# Editing a minibinder against a DUF306 domain

The target is a DUF306 domain-containing protein from Cohaesibacter celericrescens.

Target sequence: MKLTFAACLLASNFVSGTSQAQSLPPEQIKSILKLTKANWVAYRNYNGQQLVYFTHLESWKCGLTTVQYGLNDQPLNNNWPLAKCDEKQPNQVTKERPYLAFPLGHVKSIKLKLTFIDQTDSEIVEFKAP

Starting minibinder: QDEEEEFLQALQSYLQFVRRNEGPGDEPYRDAMAAAIANVIERIEEYMREHGSDSPELRRLLREFKRSKRRYERNQ

Here is the predicted structure of the unmutated complex.
């Protein structure tokens, strides 16, 4: 099975949660993101490309203001353009392509720093490519 | 202790989220959720090993996350 990040497709196909959907308090989202650090980035080799997915961060965007990153030990000079929070569907991933694409083997590691809605920062977390 | 209380609260909040979203869904969404839950299960087990913890609340949360993981897997 090809791994399109069907989270985008799931969000479009799964409006069943909208009747109960409500953004969690910002402090709870922060705690969840700290609990789920392993999921902040997912690497996939797909169709001759190396994909770096931010789908989990998109699911929790209502607790975030910025996602900064740096590839291959470069400075954190890049921002992932988070989709706008929708309080009616806060966990819906709306981006069609919640990933960056590179030549195979291009990204050896990525470092991320999150800024939460209360303006505090996460620690910098490194994700080595498999 | 404050660190354990924060950990337990984060686990409880995430459990509420995963349970609220249980139900019919397409296969890629259910796969992603099952994988995310598996990572949390691993984090709980690591925490228990590191702290020698055997608290009833951690055991309950571990059982509930394992149950939720199975529910996301069953409709594949």
């Amino acid at each position: 099975m090809k791994l399109t990040f069907a989270a985008c497709l799931l969000a479009s196909n799964f409006v069943s949660g909208t009747s109960q959907a409500q953004s969690l308090p910002p402090e709870q989202i922060k705690s969840i993101l700290k609990l789920t650090k392993a999921n902040w980035v997912a690497y996939r080799n797909y169709n001759g490309q190396q994909l770096v997915y931010f789908t989990h961060l998109e699911s929790w965007k209502c607790g975030l203001t910025t996602v900064q990153y740096g590839l291959n030990d470069q400075p954190l000079n890049n921002n992932w353009p988070l989709a706008k929070c929708d309080e009616k569907q806060p966990n819906q991933v709306t981006k069609e392509r919640p990933y960056l694409a590179f030549p195979l083997g291009h990204v050896k590691s990525i470092k991320l720093k999150l800024t939460f809605i209360d303006q505090t920062d996460s620690e910098i977390v490194e994700f080595k490519a498999p | 202790q404050d660190e354990e209380e924060e950990f337990l609260q984060a686990l409880q909040s995430y459990l509420q989220f995963v349970r609220r979203n249980e139900g019919p869904g397409d296969e890629p969404y259910r796969d992603a959720m099952a994988a995310a839950i598996a990572n949390v299960i691993e984090r709980i087990e690591e925490y228990m090993r590191e702290h020698g913890s055997d608290s009833p609340e951690l055991r309950r949360l571990l059982r509930e996350f394992k149950r939720s993981k199975r529910r996301y897997e069953r409709n594949q």

All structures and binding outcomes described here come from computation, and none has been measured.

## The binder's two helices

The first mutant carries Y29I, in the binder's second helix. The starting design, which serves as the template, has no reliable placement on the target, so Y29 has no assignable contacts. Predicted binding is essentially unchanged. The isoleucine version is no easier to place, and the edit is dropped.

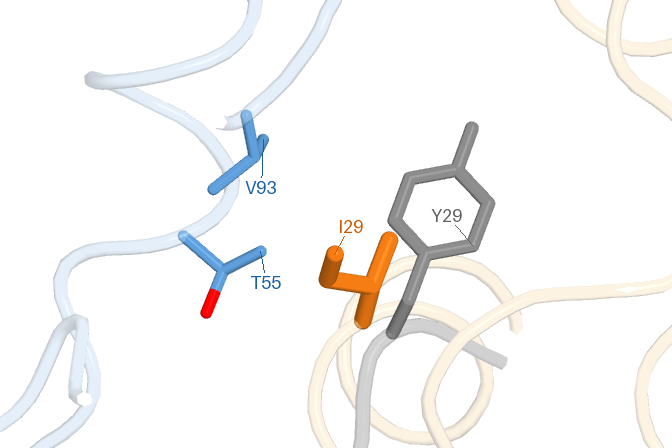
Y29I near target T55 and V93, with the old binder overlaid on the new pose, the old side chain gray, the new one orange and target residues blue. Throughout, dashed lines are the polar contacts of just the one model drawn; the text follows the consensus of the predictions, so the two can differ.

V40S replaces a small hydrophobic residue in the same helix, also without known partners, with a polar one. The calculation disfavors it. The pose remains uncertain, so contacts cannot explain the result, although serine generally supports a helix poorly and offers little nonpolar surface.

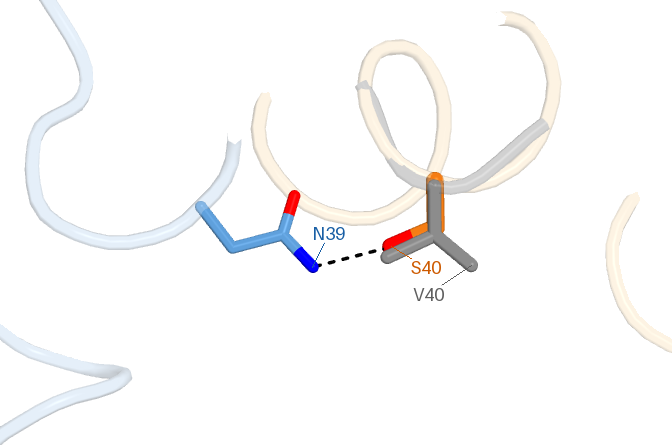
V40S near target N39, with the old binder overlaid on the new pose.

In the first helix, F7Y adds a hydroxyl to a ring whose partners are likewise unknown. The modelled interaction gets weaker. With no dependable pose before or after, the cause is unclear.

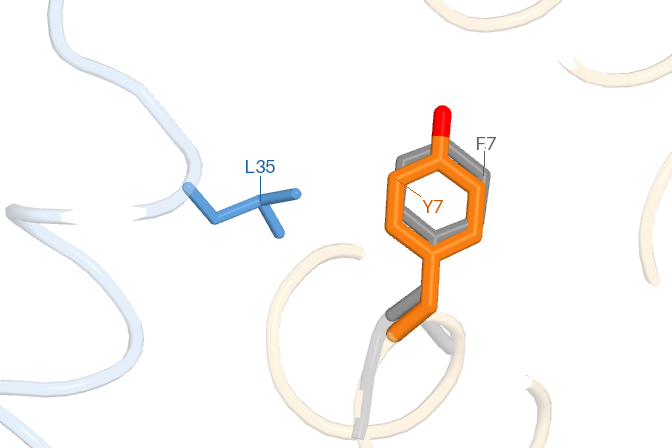
F7Y near target L35, with the old binder overlaid on the new pose.

R43Y exchanges a charged residue of the second helix, again with no assignable contacts, for an aromatic one. By the model, this mutant is less likely to bind. It too fails to settle on the target, and the starting design remains the template.

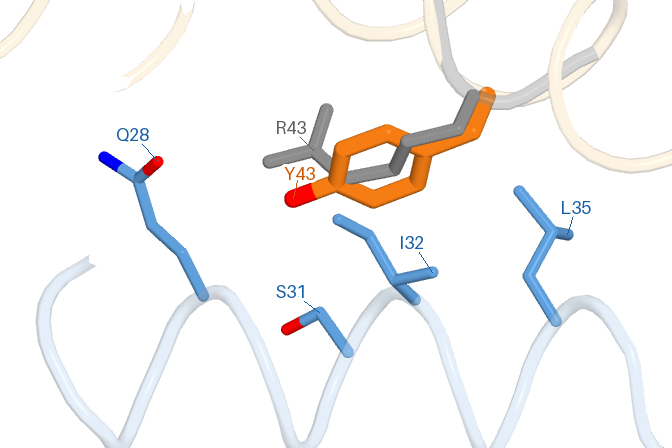
R43Y near target Q28, S31, I32 and L35, with the old binder overlaid on the new pose.

A36T enlarges an alanine in the second helix that has no defined partner. The modelled interface improves, and this mutant becomes the template. A credible pose now appears, with binder T36 resting against target T36 and N39. Threonine's extra methyl and hydroxyl probably suit this partly polar spot, where a helix of the target gives way to a loop.

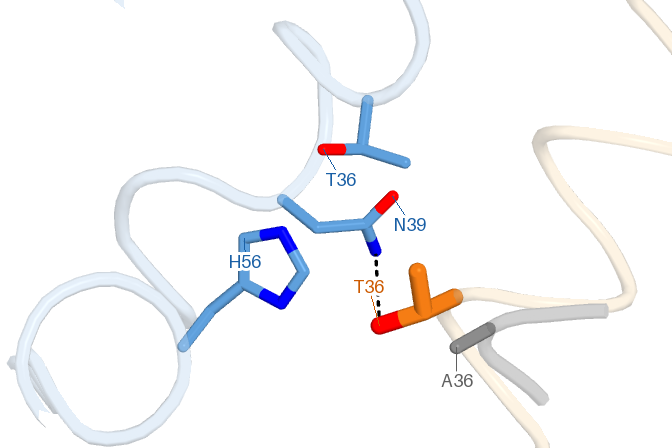
A36T with target T36, N39 and H56.

## Around target L35 and N39

Y14Q/N39Y changes both helices. In the template, binder Y14 lies against target I32 and L35, while binder N39 touches target N39 and hydrogen-bonds to it. The pair is predicted to diminish binding sharply, and the pose is no longer reliable. Glutamine may cover the hydrophobic patch poorly, or tyrosine may be too bulky to replace the asparagine pairing; this mutant cannot separate the two.

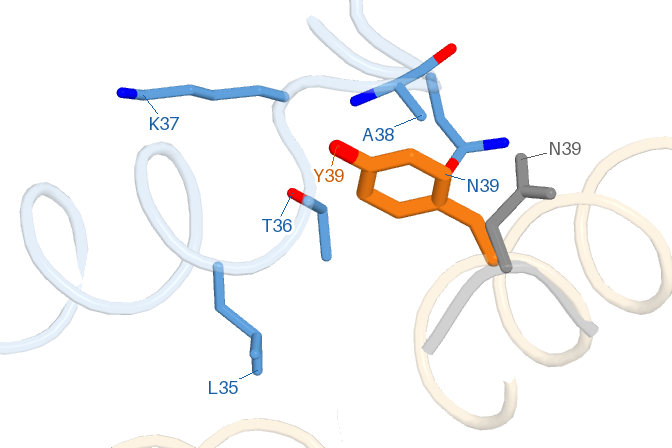
N39Y near target L35, T36, A38 and N39, with the mutant overlaid on the template's pose.

F7W/N21T alters two residues of the first helix: F7, which touches target L35, and N21, which has no lasting contact. The modelled interaction weakens, and the binder again loses its defined placement. Tryptophan might crowd the space beside L35, but threonine could also disturb the end of the helix. Neither edit is kept.

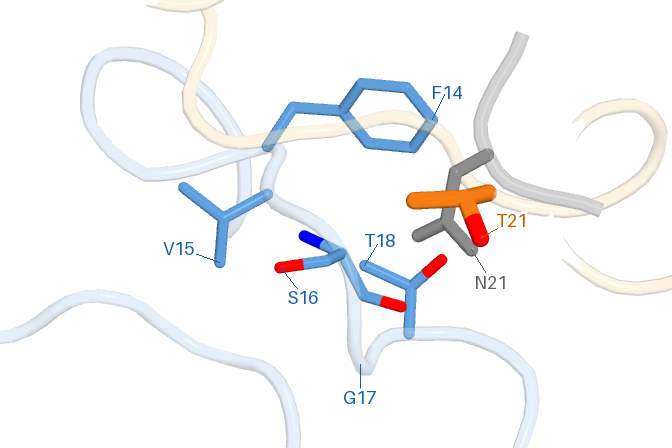
N21T near target V15, S16, G17 and T18, with the mutant overlaid on the template's pose.

## The target's strands and the helix at Q28

P28F puts an aromatic ring near the start of the binder's second helix, where proline makes no consistent contact. The calculation strongly favors it, and the template now carries P28F/A36T. Binder F28 lies against R44 and Y53 on the target's strands. A flat ring suits both tyrosine and the long side chain of arginine, so it plausibly acts as an anchor.

The pose also shifts. Binder E6 gains a hydrogen bond to target S31, Q9 reaches target Q28, and F17 meets target S59, while binder F7, A10 and Y14 lose contact with target L35. The benefit may therefore come partly from reseating the whole binder.

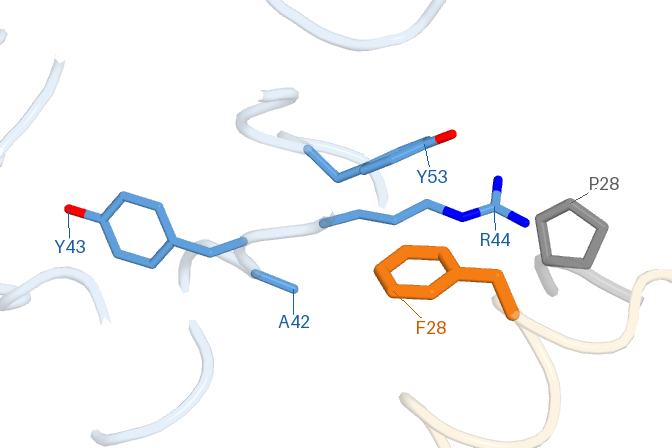
P28F with target A42, Y43, R44 and Y53.

F28L/N39M replaces the ring on target R44 and Y53, along with the binder asparagine that hydrogen-bonds to target N39. The modelled interface deteriorates badly, leaving no trustworthy pose. Both new side chains are hydrophobic, but leucine lacks a flat face and methionine cannot reproduce the amide's hydrogen bond. Either loss could be responsible.

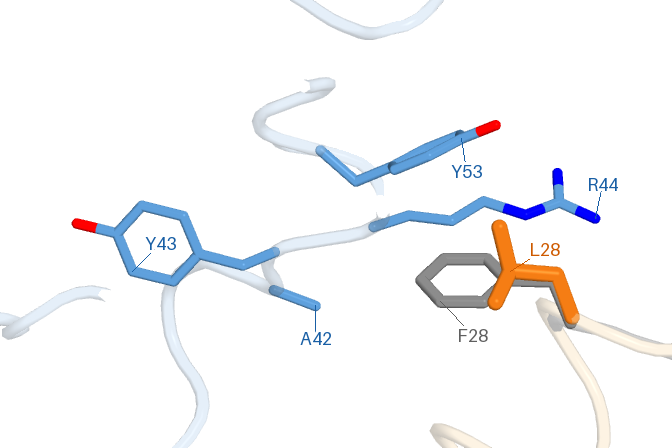
F28L near target R44 and Y53, with the mutant overlaid on the template's pose.

In the first helix, L11F/S13D changes a leucine that touches target L35 and a serine that hydrogen-bonds to target Q28. The model finds this mutant far less likely to bind and cannot place it with confidence. Phenylalanine may be too large beside L35, and aspartate may bring an unwelcome charge near the target's hydrophobic L24 and I32.

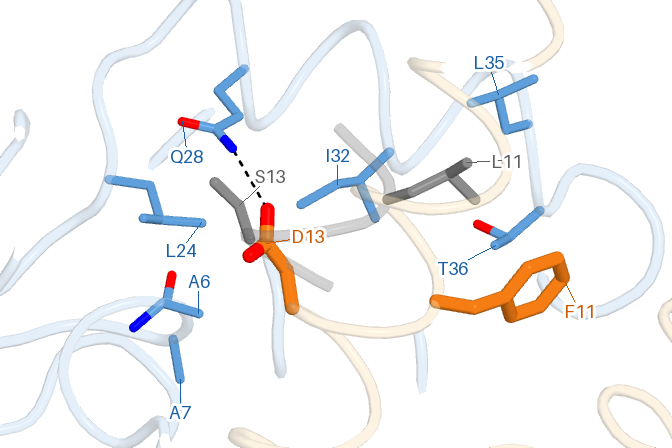
L11F/S13D with target L24, Q28, I32 and L35.

S13A alone removes the hydroxyl that bonds to target Q28. The modelled interaction is about as strong as before, and the template stays. Binder A13 touches target L24 instead, while binder Q9 loses its contact with Q28. The hydrogen bond thus appears dispensable, which suggests that its loss alone does not explain the previous result.

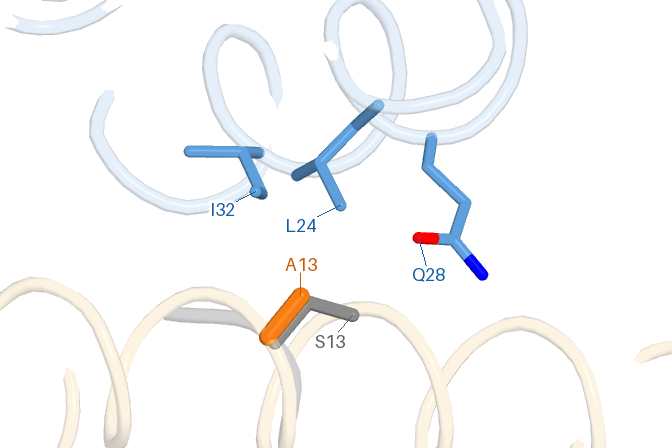
S13A with target L24, Q28 and I32.

F28W/T36L enlarges two residues in the second helix: the ring on target R44 and Y53, and the threonine against target T36 and N39. A large drop in binding is predicted. Binder W28 keeps the same partners, whereas L36 touches target N39 and H56 but not T36. Binder Y14 also reaches H56, while Q9 leaves target Q28 and Y29 leaves target T55. The added bulk may push the helices out of their fit, though neither edit can be blamed alone.

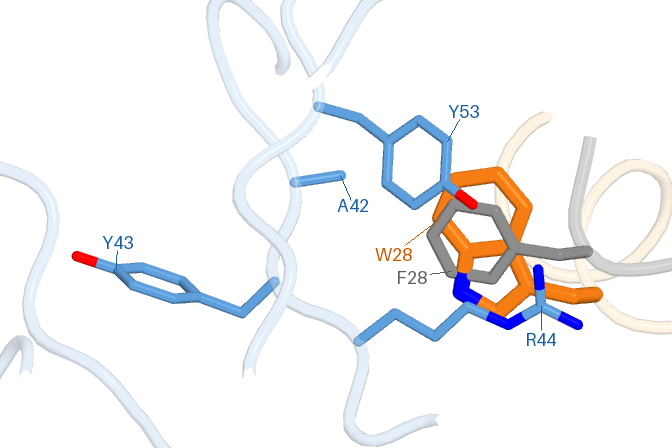
F28W with target A42, Y43, R44 and Y53.

Q9S/S13A changes two binder residues that meet target Q28, Q9 by packing and S13 by a hydrogen bond. The calculation is indifferent, and the edits are not adopted. S9 now supplies a hydrogen bond to Q28, and A13 only grazes target L24, Q28 and I32. This edge of the interface seems to accept several arrangements.

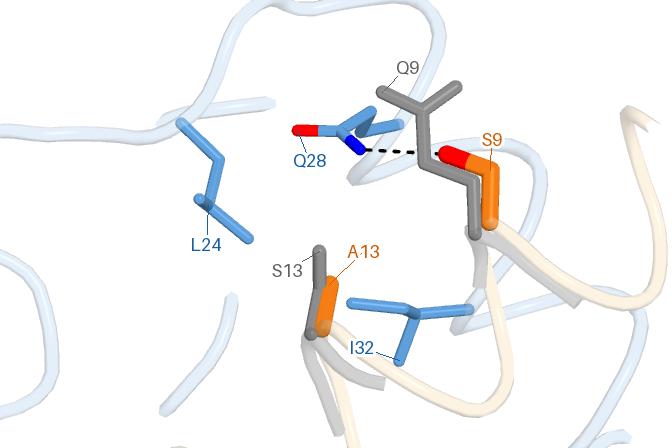
Q9S/S13A with target L24, Q28 and I32.

Q9N shortens the side chain resting on target Q28 by one carbon. Predicted binding holds level, so the template is unchanged. Binder N9 makes no persistent contact, implying that the glutamine's contact contributes little.

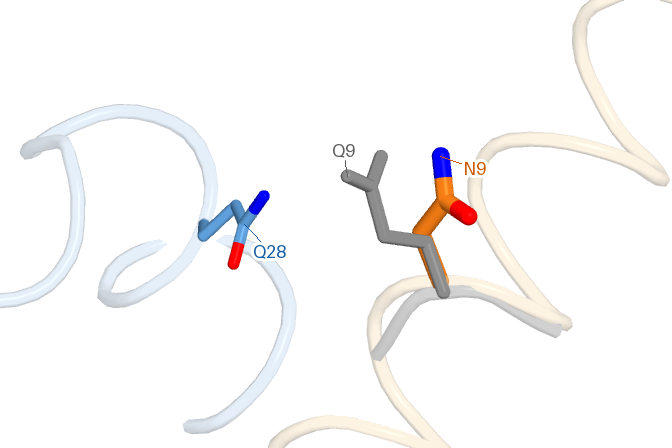
Q9N with target Q28.

E6N/F28H alters both helices. Binder E6 hydrogen-bonds to target S31 but sits close to the like charge of target E27, and binder F28 covers target R44 and Y53. The modelled interaction gets much weaker, and no clear pose survives. Any relief of charge repulsion is evidently not enough. The smaller, more polar histidine may be a poor substitute for phenylalanine, although the change at position 6 could contribute.

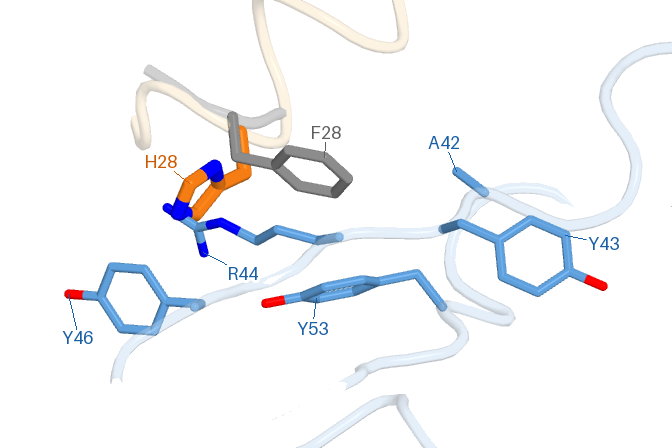
F28H near target R44, Y46 and Y53, with the mutant overlaid on the template's pose.

F17R/F28V replaces two binder rings: F17, in the first helix against target S59, W60 and N91, and F28 on the target's strands. This mutant is heavily disfavored by the calculation and has no dependable placement. Arginine puts a charge where a nonpolar ring met W60, and valine is probably too short to span R44 and Y53. Their separate costs are unknown.

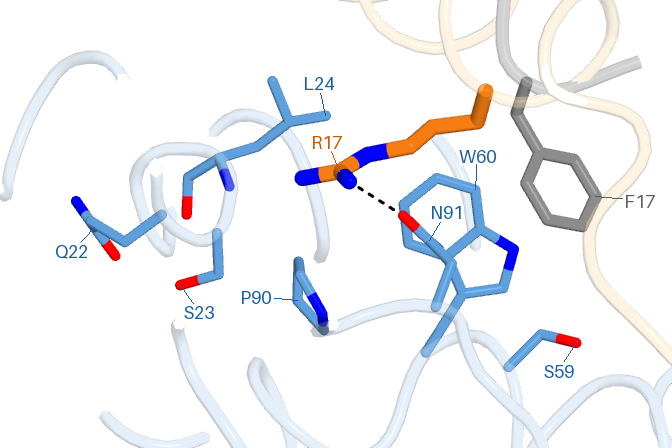
F17R with target L24, S59, W60 and N91.

## The binder's first helix and N-terminus

A10T/Q12K changes an alanine touching target S31 and a glutamine with no regular target partner. The pair is predicted to boost binding and is carried into the template. Binder T10 now contacts target S31, I32 and L35, while K12 stays clear of the target. Binder E6 loses its hydrogen bond to S31, and Q9 its contact with target Q28. Threonine's broader fit on the target helix is the likelier explanation, but an indirect effect of lysine cannot be excluded.

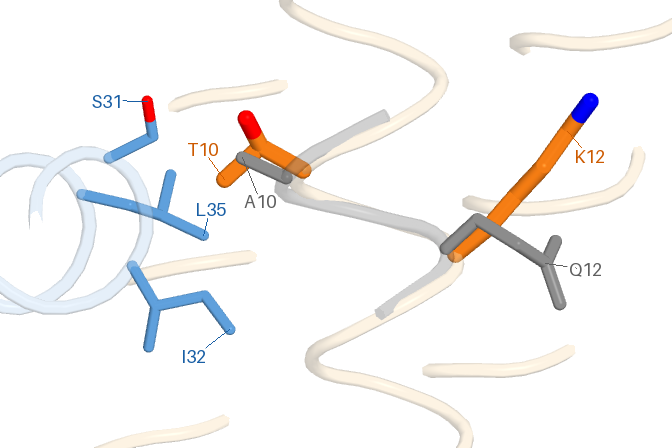
A10T/Q12K with target S31, I32 and L35.

Q1N shortens the binder's first residue, which lies in a loop and makes no stable contact. The modelled interface neither improves nor deteriorates appreciably. N1 also stays off the target, as might be expected at a free chain end, and the edit is not retained.

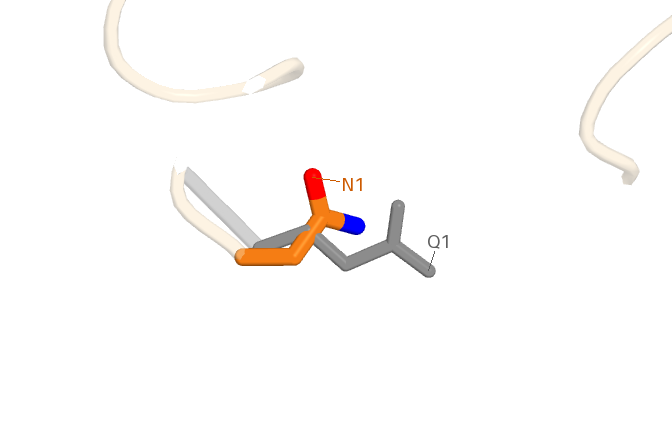
Q1N, with no target residue close enough to be drawn.

## What the target asks of a binder

The best design carries A10T/Q12K/P28F/A36T. It has a confidently predicted interface and is much more likely to bind, by the model, than the starting design.

Final sequence: QDEEEEFLQTLKSYLQFVRRNEGPGDEFYRDAMAATIANVIERIEEYMREHGSDSPELRRLLREFKRSKRRYERNQ

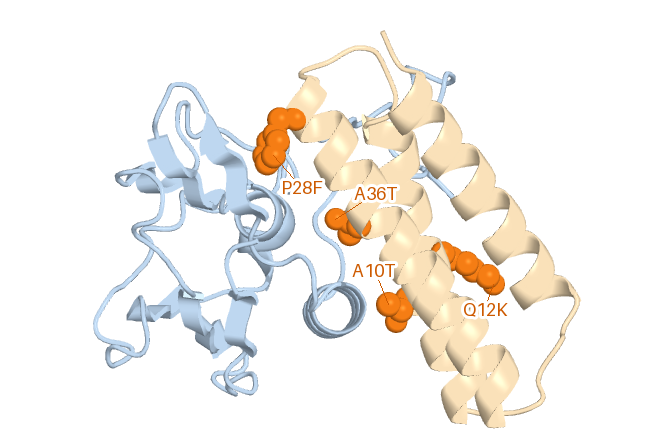
The final complex, with the target pale blue, the binder pale orange and the side chains that differ from the start as orange spheres.

The predictions favor phenylalanine at binder position 28, against target R44 and Y53, and threonine at position 36, against target T36 and N39. These are the two gains established by single edits. Leucine, tryptophan, histidine and valine at position 28 all appear in much poorer mutants, though always alongside a second edit.

The target's hydrophobic helix face takes nonpolar surface of suitable size. Binder T10, L11, Y14 and V40 gather around target L35, with T10 and Y14 also covering I32. The rings of binder Y14 and F17 meet target W60, and Y29 rests on target T55. Hydrogen bonds join binder N39 to target N39, binder R20 to target N91, and binder S13 to target Q28.

The calculation tolerates the small changes tried at binder positions 1 and 9, and alanine at 13. On the evidence of paired edits, it discourages extra bulk at 11 and 36, charge at 13 and 17, and giving up the ring at 14 or the amide at 39. Overall, the predictions favor aromatic rings on the target's strands and at W60, with compact side chains fitted along its helix between them.